This site posed a problem in satisfying two kinds of chemistry at once. Its strands offered backbone groups that needed hydrogen-bond partners, while the nonpolar surfaces beside them, fringed with charges, needed side chains of suitable size. The target was a bacterial protein containing an adenylate/guanylate cyclase domain, and the binder was a 64-residue minibinder. All structures were predictions, and every change in binding was a model's estimate from those structures rather than a measurement.

Target sequence: MGDRAWRELLGRHHALVRRQLVRFRGREIDTAGDGFLASFDGPARAIRCALAITQAVRKLGLEVRAGLHTGECEVLDGKIGGIAVHIGARVAAEAEPGEILVSSTVKDLVAGSGIQFRDRGSATLKGVPGEWRLYAVDREAV

Starting binder: SERITVMVLSLPGERSEDALSELMIPSLERAPEVTRGGPVPRQQLALLEEVRRELRARRARRRR

Folding the sequences together gives this model.
Amino acid sequence: MGDRAWRELLGRHHALVRRQLVRFRGREIDTAGDGFLASFDGPARAIRCALAITQAVRKLGLEVRAGLHTGECEVLDGKIGGIAVHIGARVAAEAEPGEILVSSTVKDLVAGSGIQFRDRGSATLKGVPGEWRLYAVDREAV
Amino acid sequence: SERITVMVLSLPGERSEDALSELMIPSLERAPEVTRGGPVPRQQLALLEEVRRELRARRARRRR
């Protein structure tokens, strides 16, 4: 793929992601290349946003991967920071193309929401102590 | 600090590994407020240095 075609595809990718962030009241914190860091005030809405993004970008022939975590973050000038962001990024790195992975923290917080999960077992996240049980989002029940 | 749900997304592949590092670095550079435990925890500083090293290493491999 040439540079012009890639820039055009990337622009469409960004637009689709940003549309879903607005729809689900996610806050875009940072963007780097094709990657996004966003924050949500609730985990169920974050999962639904990730599902909508995954579906939307498939229309462009893209398979995003996503990682979600809920934890204590530092808030400074509208940005977020801390190890929870790092954990979220490492969870995303474990995801297969088109897959949404969540930490067990997120899965537990959305109990009763109707969101279905598949146990992905435990993983060691680079630079983070311990083993982390991860779950893939299957989809919401119809 | 606040309890926040973070979502990180990227495309798969080598190109997107840099994107993940570039998302992690600024978030790790943001220090906790003093009242939450004082200076940046040693663990967080070590993570920041590791992510920076990973990014430099990947970029160096691609330039060769």

The binder began with a strand that paired with two stretches of target backbone, from F36 to F40 and from R65 to C73. A loop and two helices supplied the remaining contacts. Each mutant was built on the running best and compared with it, and every substitution was in the binder.

The first mutant carried S10->Q, at the end of the strand, where serine had hydrogen-bonded to target R65 through both backbone and side chain. The change was predicted to weaken binding, and the starting design stayed. Glutamine kept those bonds and added packing against R65, but binder S16 lost its bond to target D34, and binder M7 left target I53. The longer side chain may have unsettled its neighbours.

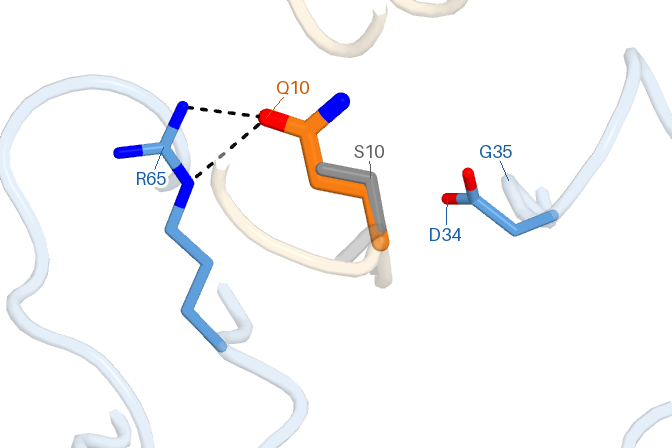
S10->Q is shown near target D34, G35 and R65, with the old side chain gray, the new one orange and target residues blue. Each close-up shows one of several predicted models, with close polar atoms joined by dashes; the text goes by what most predictions agree on, which may be fewer bonds.

I4->R came with Q44->N. The strand isoleucine had lain against target S39 and C73 and paired with the G71 backbone, while the glutamine, in the second helix, only grazed target G82 and I83. This mutant was expected to be a stronger binder and became the running best. Arginine kept the G71 pairing and C73 contact, asparagine remained peripheral, and binder T5 gained target A46. Arginine's aliphatic stem could plausibly stand in for isoleucine, but neither substitution could be credited alone.

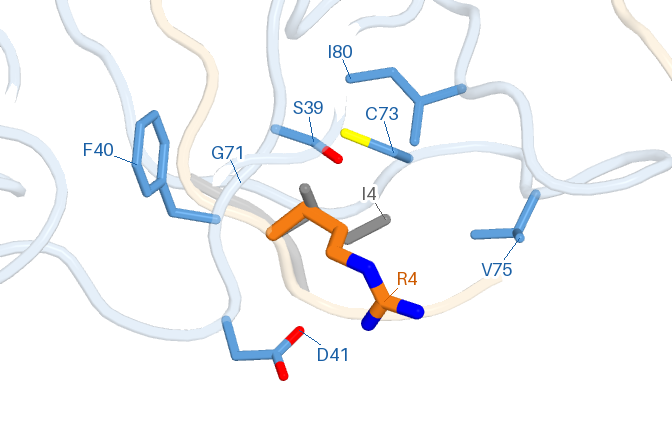
I4->R is shown with target S39, D41, G71 and C73.

R4->K and V6->W altered the strand together. Arginine had contacted target G71 and C73, and valine had paired with target H69 while resting on A84 and V85. Weaker binding was predicted, so both were dropped. Lysine formed a salt bridge with target D41, and tryptophan spread to target S39, C73 and I80. However, binder L9 lost target V17, and binder R30 lost its salt bridge to target D30. The indole may have crowded a space better suited to valine.

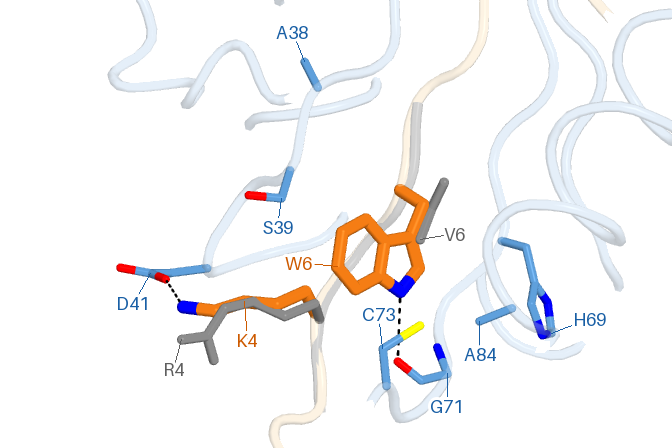
V6->W and R4->K are shown with target S39, D41, H69, C73 and A84.

The next mutant shortened side chains through E2->D and L28->V. Near the start of the strand, glutamate had paired with the target C73 backbone and leaned on V75; leucine, in the first helix, had skimmed target G82, I83 and H86. The result was expected to be a much weaker binder and was discarded. Aspartate kept the pairing but no longer reached V75, and binder L47 lost target H86. Reduced nonpolar contact was one possible cause, and valine's poorer fit to a helix was another.

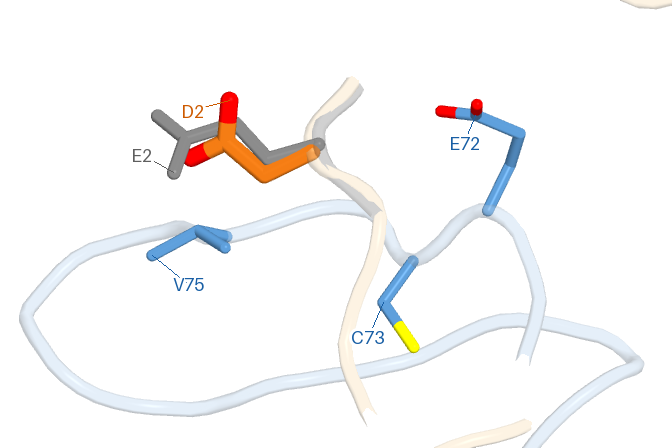
E2->D is shown beside target E72, C73 and V75.

P32->A was combined with Q43->R. The proline, in the first helix, had rested on target E74, and the glutamine, in the second, had no persistent partner by this stage. The pair was predicted to strengthen binding and was carried forward. Alanine had no lasting contact and arginine only brushed target I83, but binder L28, R30 and A31 now met target G82, L76 and E74, respectively. Removing proline may have let the helix settle closer, although its effect was not isolated.

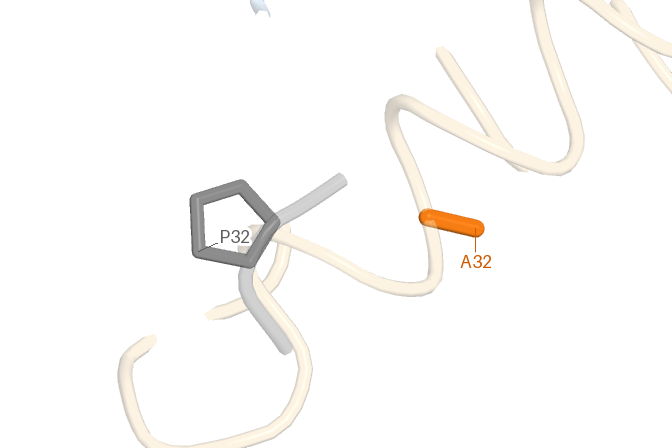
P32->A is shown with the old binder laid onto the new pose and no target residue near enough to draw.

P26->R replaced another proline in the first helix, one that had only lightly met target D30. Predicted binding was essentially unchanged, and the running best stayed. Arginine made a salt bridge with D30 and a hydrogen bond to the target T31 backbone. Water competes well for such polar groups, which may explain why the new bonds brought no net gain.

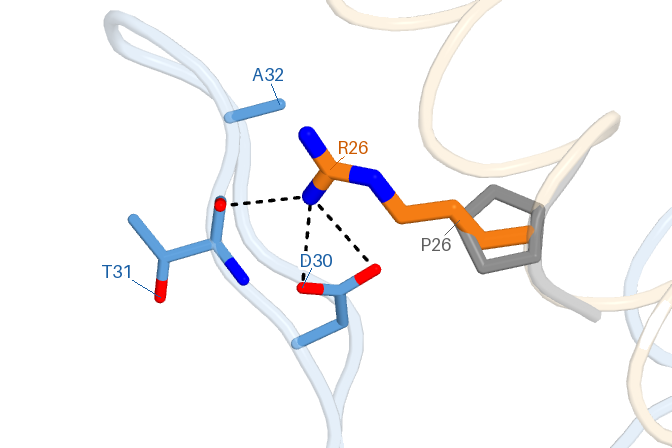
P26->R is shown with target D30, T31 and A32.

N44->A trimmed a second-helix residue that had no regular target partner. The mutant was expected to bind about as well as the running best and was not kept. Alanine also stayed clear of the target. Elsewhere, binder R15 gained a salt bridge to target D3 while binder E17 lost one to target R65. Position 44 seemed to contribute little directly.

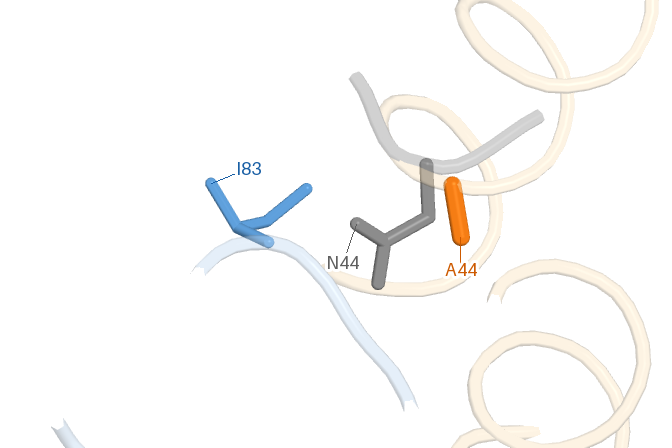
N44->A is shown near target I83.

P26->R returned alongside E33->K, also in the first helix. Proline had grazed target D30, and glutamate had lain against target L76. No appreciable change in binding was predicted, and neither was adopted. Arginine again bonded to the target T31 backbone, this time touching D30 without a salt bridge. Lysine kept the L76 contact, probably because either side chain could offer methylene groups to a leucine.

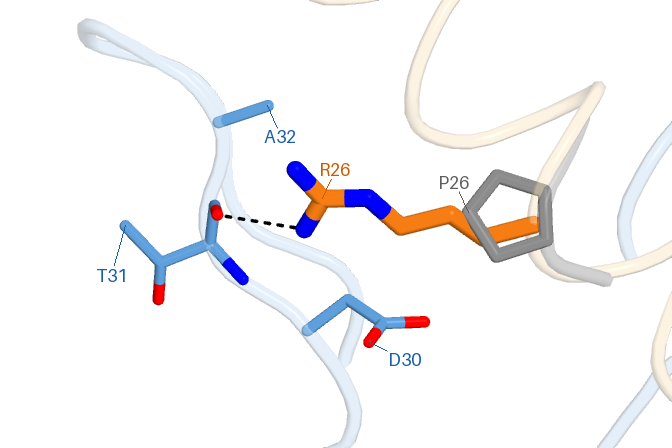
P26->R is shown against target D30, T31 and A32.

V8->F was paired with L47->N. The strand valine had paired with target G67 and fitted against G88, A89 and A92, while leucine, in the second helix, had covered target H86 and G127. This combination was expected to be a weaker binder and was set aside. Phenylalanine reached target L37 and V85 but lost A92, and binder M7 and L9 lost target I53 and F36, respectively. Asparagine kept leucine's partners and bonded to the G127 backbone. The ring may have disturbed the strand's packing, though making position 47 polar could also have carried a cost.

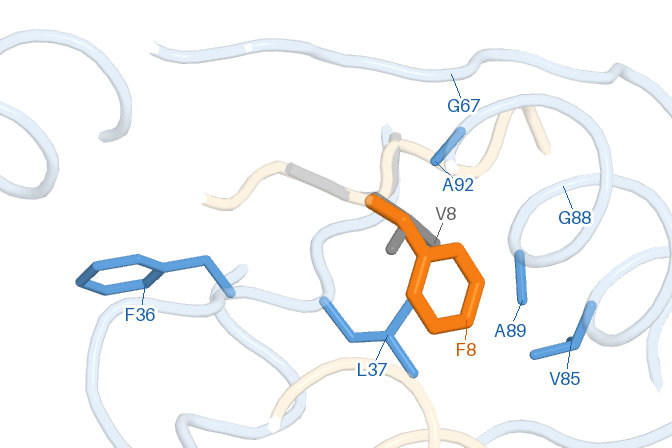
V8->F is shown among target L37, V85, G88, A89 and A92.

T5->Y and S10->D both lay in the strand. Threonine had paired with target F40, touched P43 and A46, and hydrogen-bonded to T70; serine had bonded to target R65. Binding was predicted to stay about level, leaving the running best in place. Tyrosine extended to target D41, G42 and L109 but gave up A46 and threonine's T70 bond. Aspartate formed a salt bridge with R65 while approaching the like charge of target D34, and binder E17 lost its own bridge to R65. Gains and losses may have cancelled.

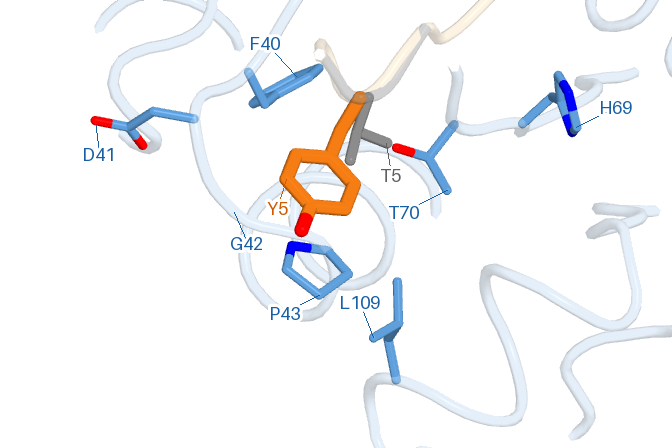
T5->Y is shown with target F40, D41, G42, P43, T70 and L109.

E2->L and N44->M introduced nonpolar side chains. Glutamate had paired with target C73 and touched V75, whereas asparagine had no lasting contact. The mutant was expected to be neither a stronger nor a weaker binder and was left behind. Leucine preserved both interactions, suggesting that reach mattered more than charge at position 2. Methionine settled onto target G82 and I83, but binder L28 lost G82, perhaps offsetting that gain.

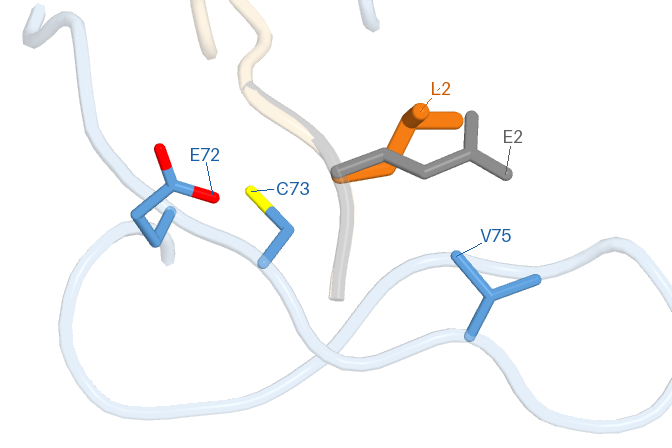
E2->L is shown beside target E72, C73 and V75.

S27->F and E54->W put an aromatic residue in each helix. Serine had hydrogen-bonded to the target G82 backbone and sat against V85, and glutamate had formed salt bridges with target R90 and K126. A large weakening of binding was predicted, and the pair was rejected. Phenylalanine lay against target K79, I80 and G81, with the G82 bonds gone. Tryptophan touched R90 and K126 but could not balance their charges. Either loss of polar complementarity could have been costly.

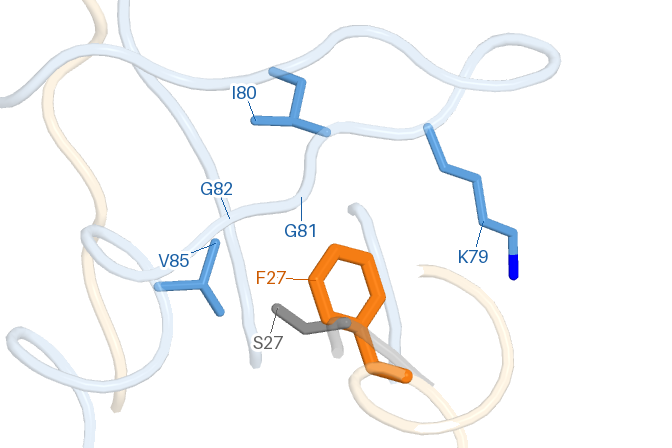
S27->F is shown with target K79, I80, G81, G82 and V85.

L11->R came with R30->W. Leucine, in the loop after the strand, had nestled among target W6, D34, L62 and V64. Arginine, in the first helix, had bridged to target D30, bonded to the I80 backbone and touched L76 and K79. Together they were predicted to weaken binding and were not retained. The new R11 formed a salt bridge with target D34 but lost the backbone bond to it, along with L62 and V64. Tryptophan offered packing without the old polar bonds. Each replacement seemed poorly matched to its surroundings.

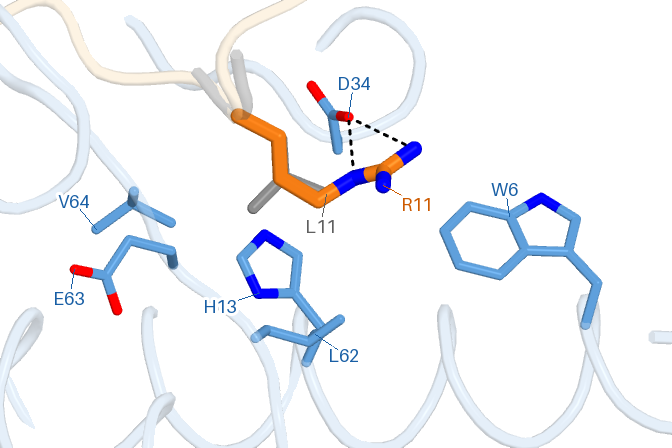
L11->R is shown among target W6, D34, L62 and V64.

E33->K was then tested alone, replacing the glutamate that rested on target L76. Expected binding held steady, as did the running best. Lysine kept that contact and nothing shifted elsewhere, suggesting that the sign of the charge mattered little here.

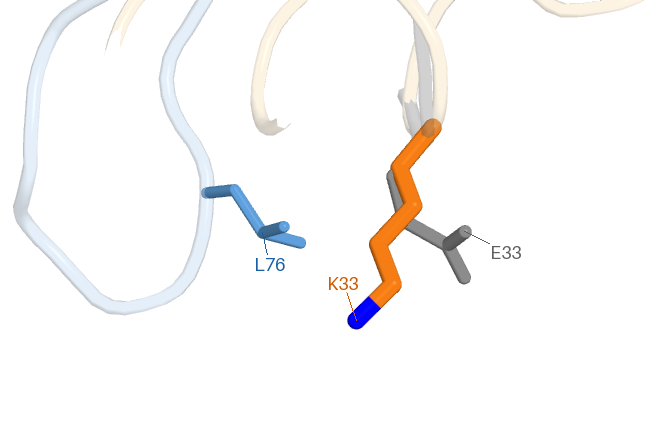
E33->K is shown next to target L76.

S27->G removed the small side chain that had bonded to target G82 and touched V85. This mutant was expected to be a weaker binder and was dropped. The backbone bond to G82 survived, but the side-chain interactions vanished, and binder M24 and L28 lost target H86 and G82, respectively. Glycine may also have loosened the helix. Together with the phenylalanine mutant, this pointed to a need for a small hydrogen-bonding side chain.

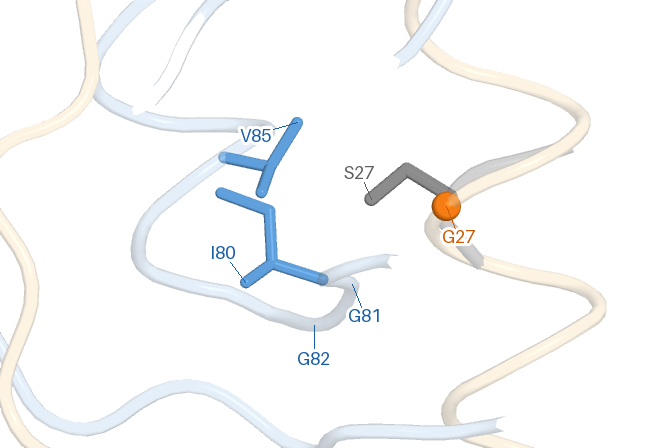
S27->G is shown with target I80, G81, G82 and V85.

E2->K was joined by M24->E. Glutamate had contacted target C73 and V75, and methionine, in the first helix, had stretched across target H86, A89 and R90. The pair was predicted to weaken binding sharply and was discarded. Lysine lost V75, the new glutamate retained only A89, and binder S27 lost its backbone bond to target G82. A carboxylate was probably a poor replacement for methionine against this helix, even near R90, but the two effects could not be separated.

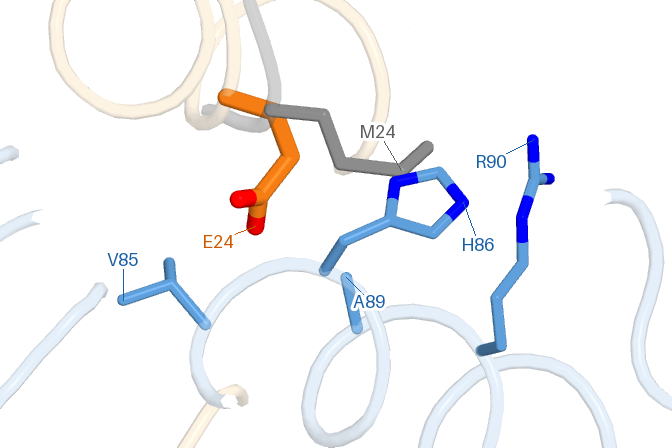
M24->E is shown with target V85, H86, A89 and R90.

P41->G changed a proline in the second helix that had no persistent contact with the target. The mutant was expected to be a stronger binder and became the running best. Glycine made no lasting contact either, and the rest of the interface looked the same. Greater backbone freedom might have helped, but the contacts did not explain the result.

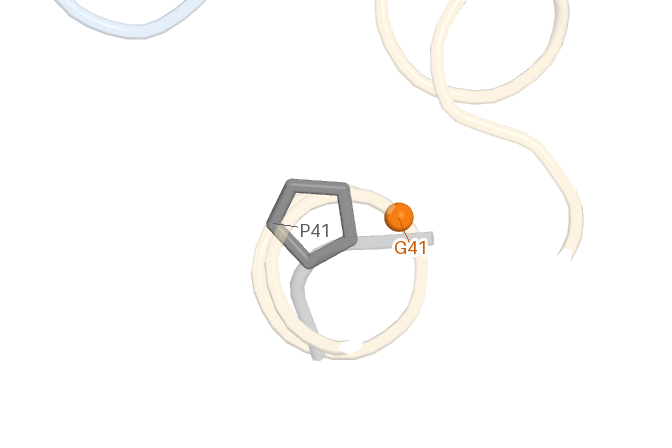
P41->G is shown with no target residue near enough to draw.

S16->V accompanied L47->F. Serine, in the first helix, had hydrogen-bonded to target D34, and leucine had rested on target H86 and G127. Binding was predicted to weaken, so the running best stood. Valine could not make the D34 bond and instead touched target R65, which lost its side-chain bond to binder S10. Phenylalanine exchanged H86 for target I83. Disrupted hydrogen bonding was a plausible cause, though the ring's fit may also have mattered.

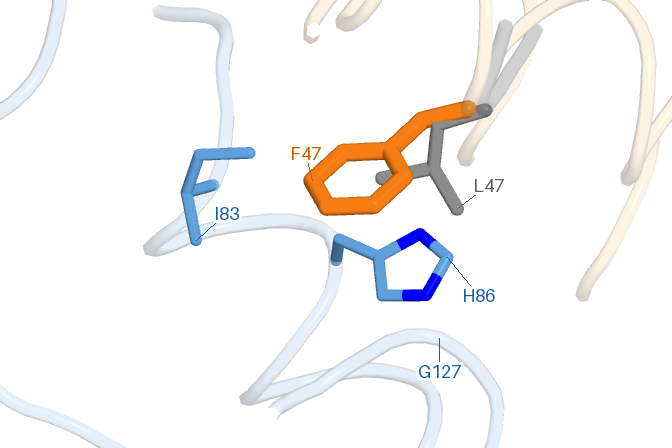
L47->F is shown with target I83, H86 and G127.

V6->K was combined with L47->A. Valine had paired with target H69 and lain against A84 and V85, while leucine had covered target H86 and G127. This was expected to be a far weaker binder, and it was not kept. The pose shifted and the strand slipped in register: K6 paired with target G71 and bridged to D41, while binder R4 paired with target C73. Alanine scarcely reached H86. Lysine may have pulled the strand along by avoiding valine's nonpolar site, with the loss of leucine possibly contributing.

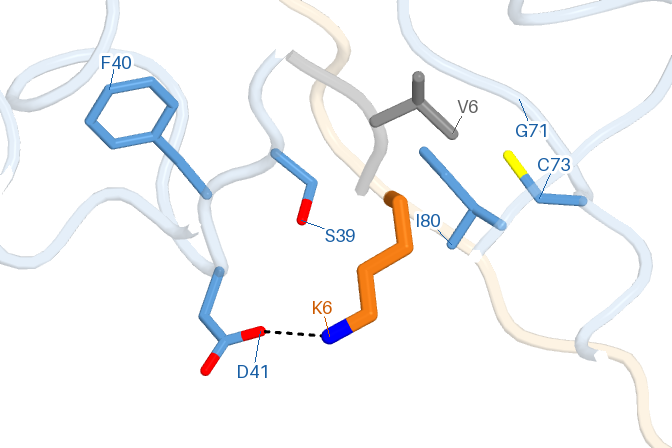
V6->K is shown near target S39, D41, G71 and C73, with the old binder laid onto the new pose.

The best design overall carried I4->R, P32->A, P41->G, Q43->R and Q44->N. It was expected to be a much stronger binder than the starting design, and its interface was predicted with confidence.

Final binder: SERRTVMVLSLPGERSEDALSELMIPSLERAAEVTRGGPVGRRNLALLEEVRRELRARRARRRR

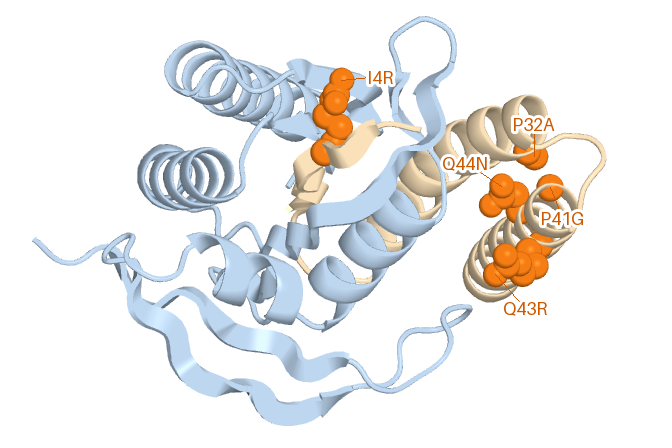
The whole final complex is shown with the target pale blue, the binder pale orange and side chains that differ from the start as orange spheres.

For this target, the predictions favored a strand held in register through binder positions 2 to 10. Its nonpolar core used compact V6 and V8 against the target helix from A84 to A92, with M7 and L9 toward target I53 and L11 beside target L62 and V64. Binder position 2 seemed to need contact with target V75, which glutamate or leucine supplied, and position 4 accommodated arginine. In the binder's helices, M24 and L47 provided flexible nonpolar cover for target H86.

The favored polar residues were small serines at binder positions 10, 16 and 27, facing target R65, D34 and G82, respectively. Binder R30 complemented target D30, and binder E54 complemented target R90 and K126. Improvements in predicted binding came with changes near the margins, including the removal of prolines at binder positions 32 and 41, while positions 26, 33 and 44 tolerated the alternatives tried.

The predictions argued against aromatic bulk at binder positions 6, 8 and 27, charge at 6, 11 and 24, and removal of the S27 side chain. Most of those warnings came from paired substitutions and so remained inferences. An added salt bridge or a wider contact surface gave no assurance of stronger predicted binding, especially when it displaced something that already fitted.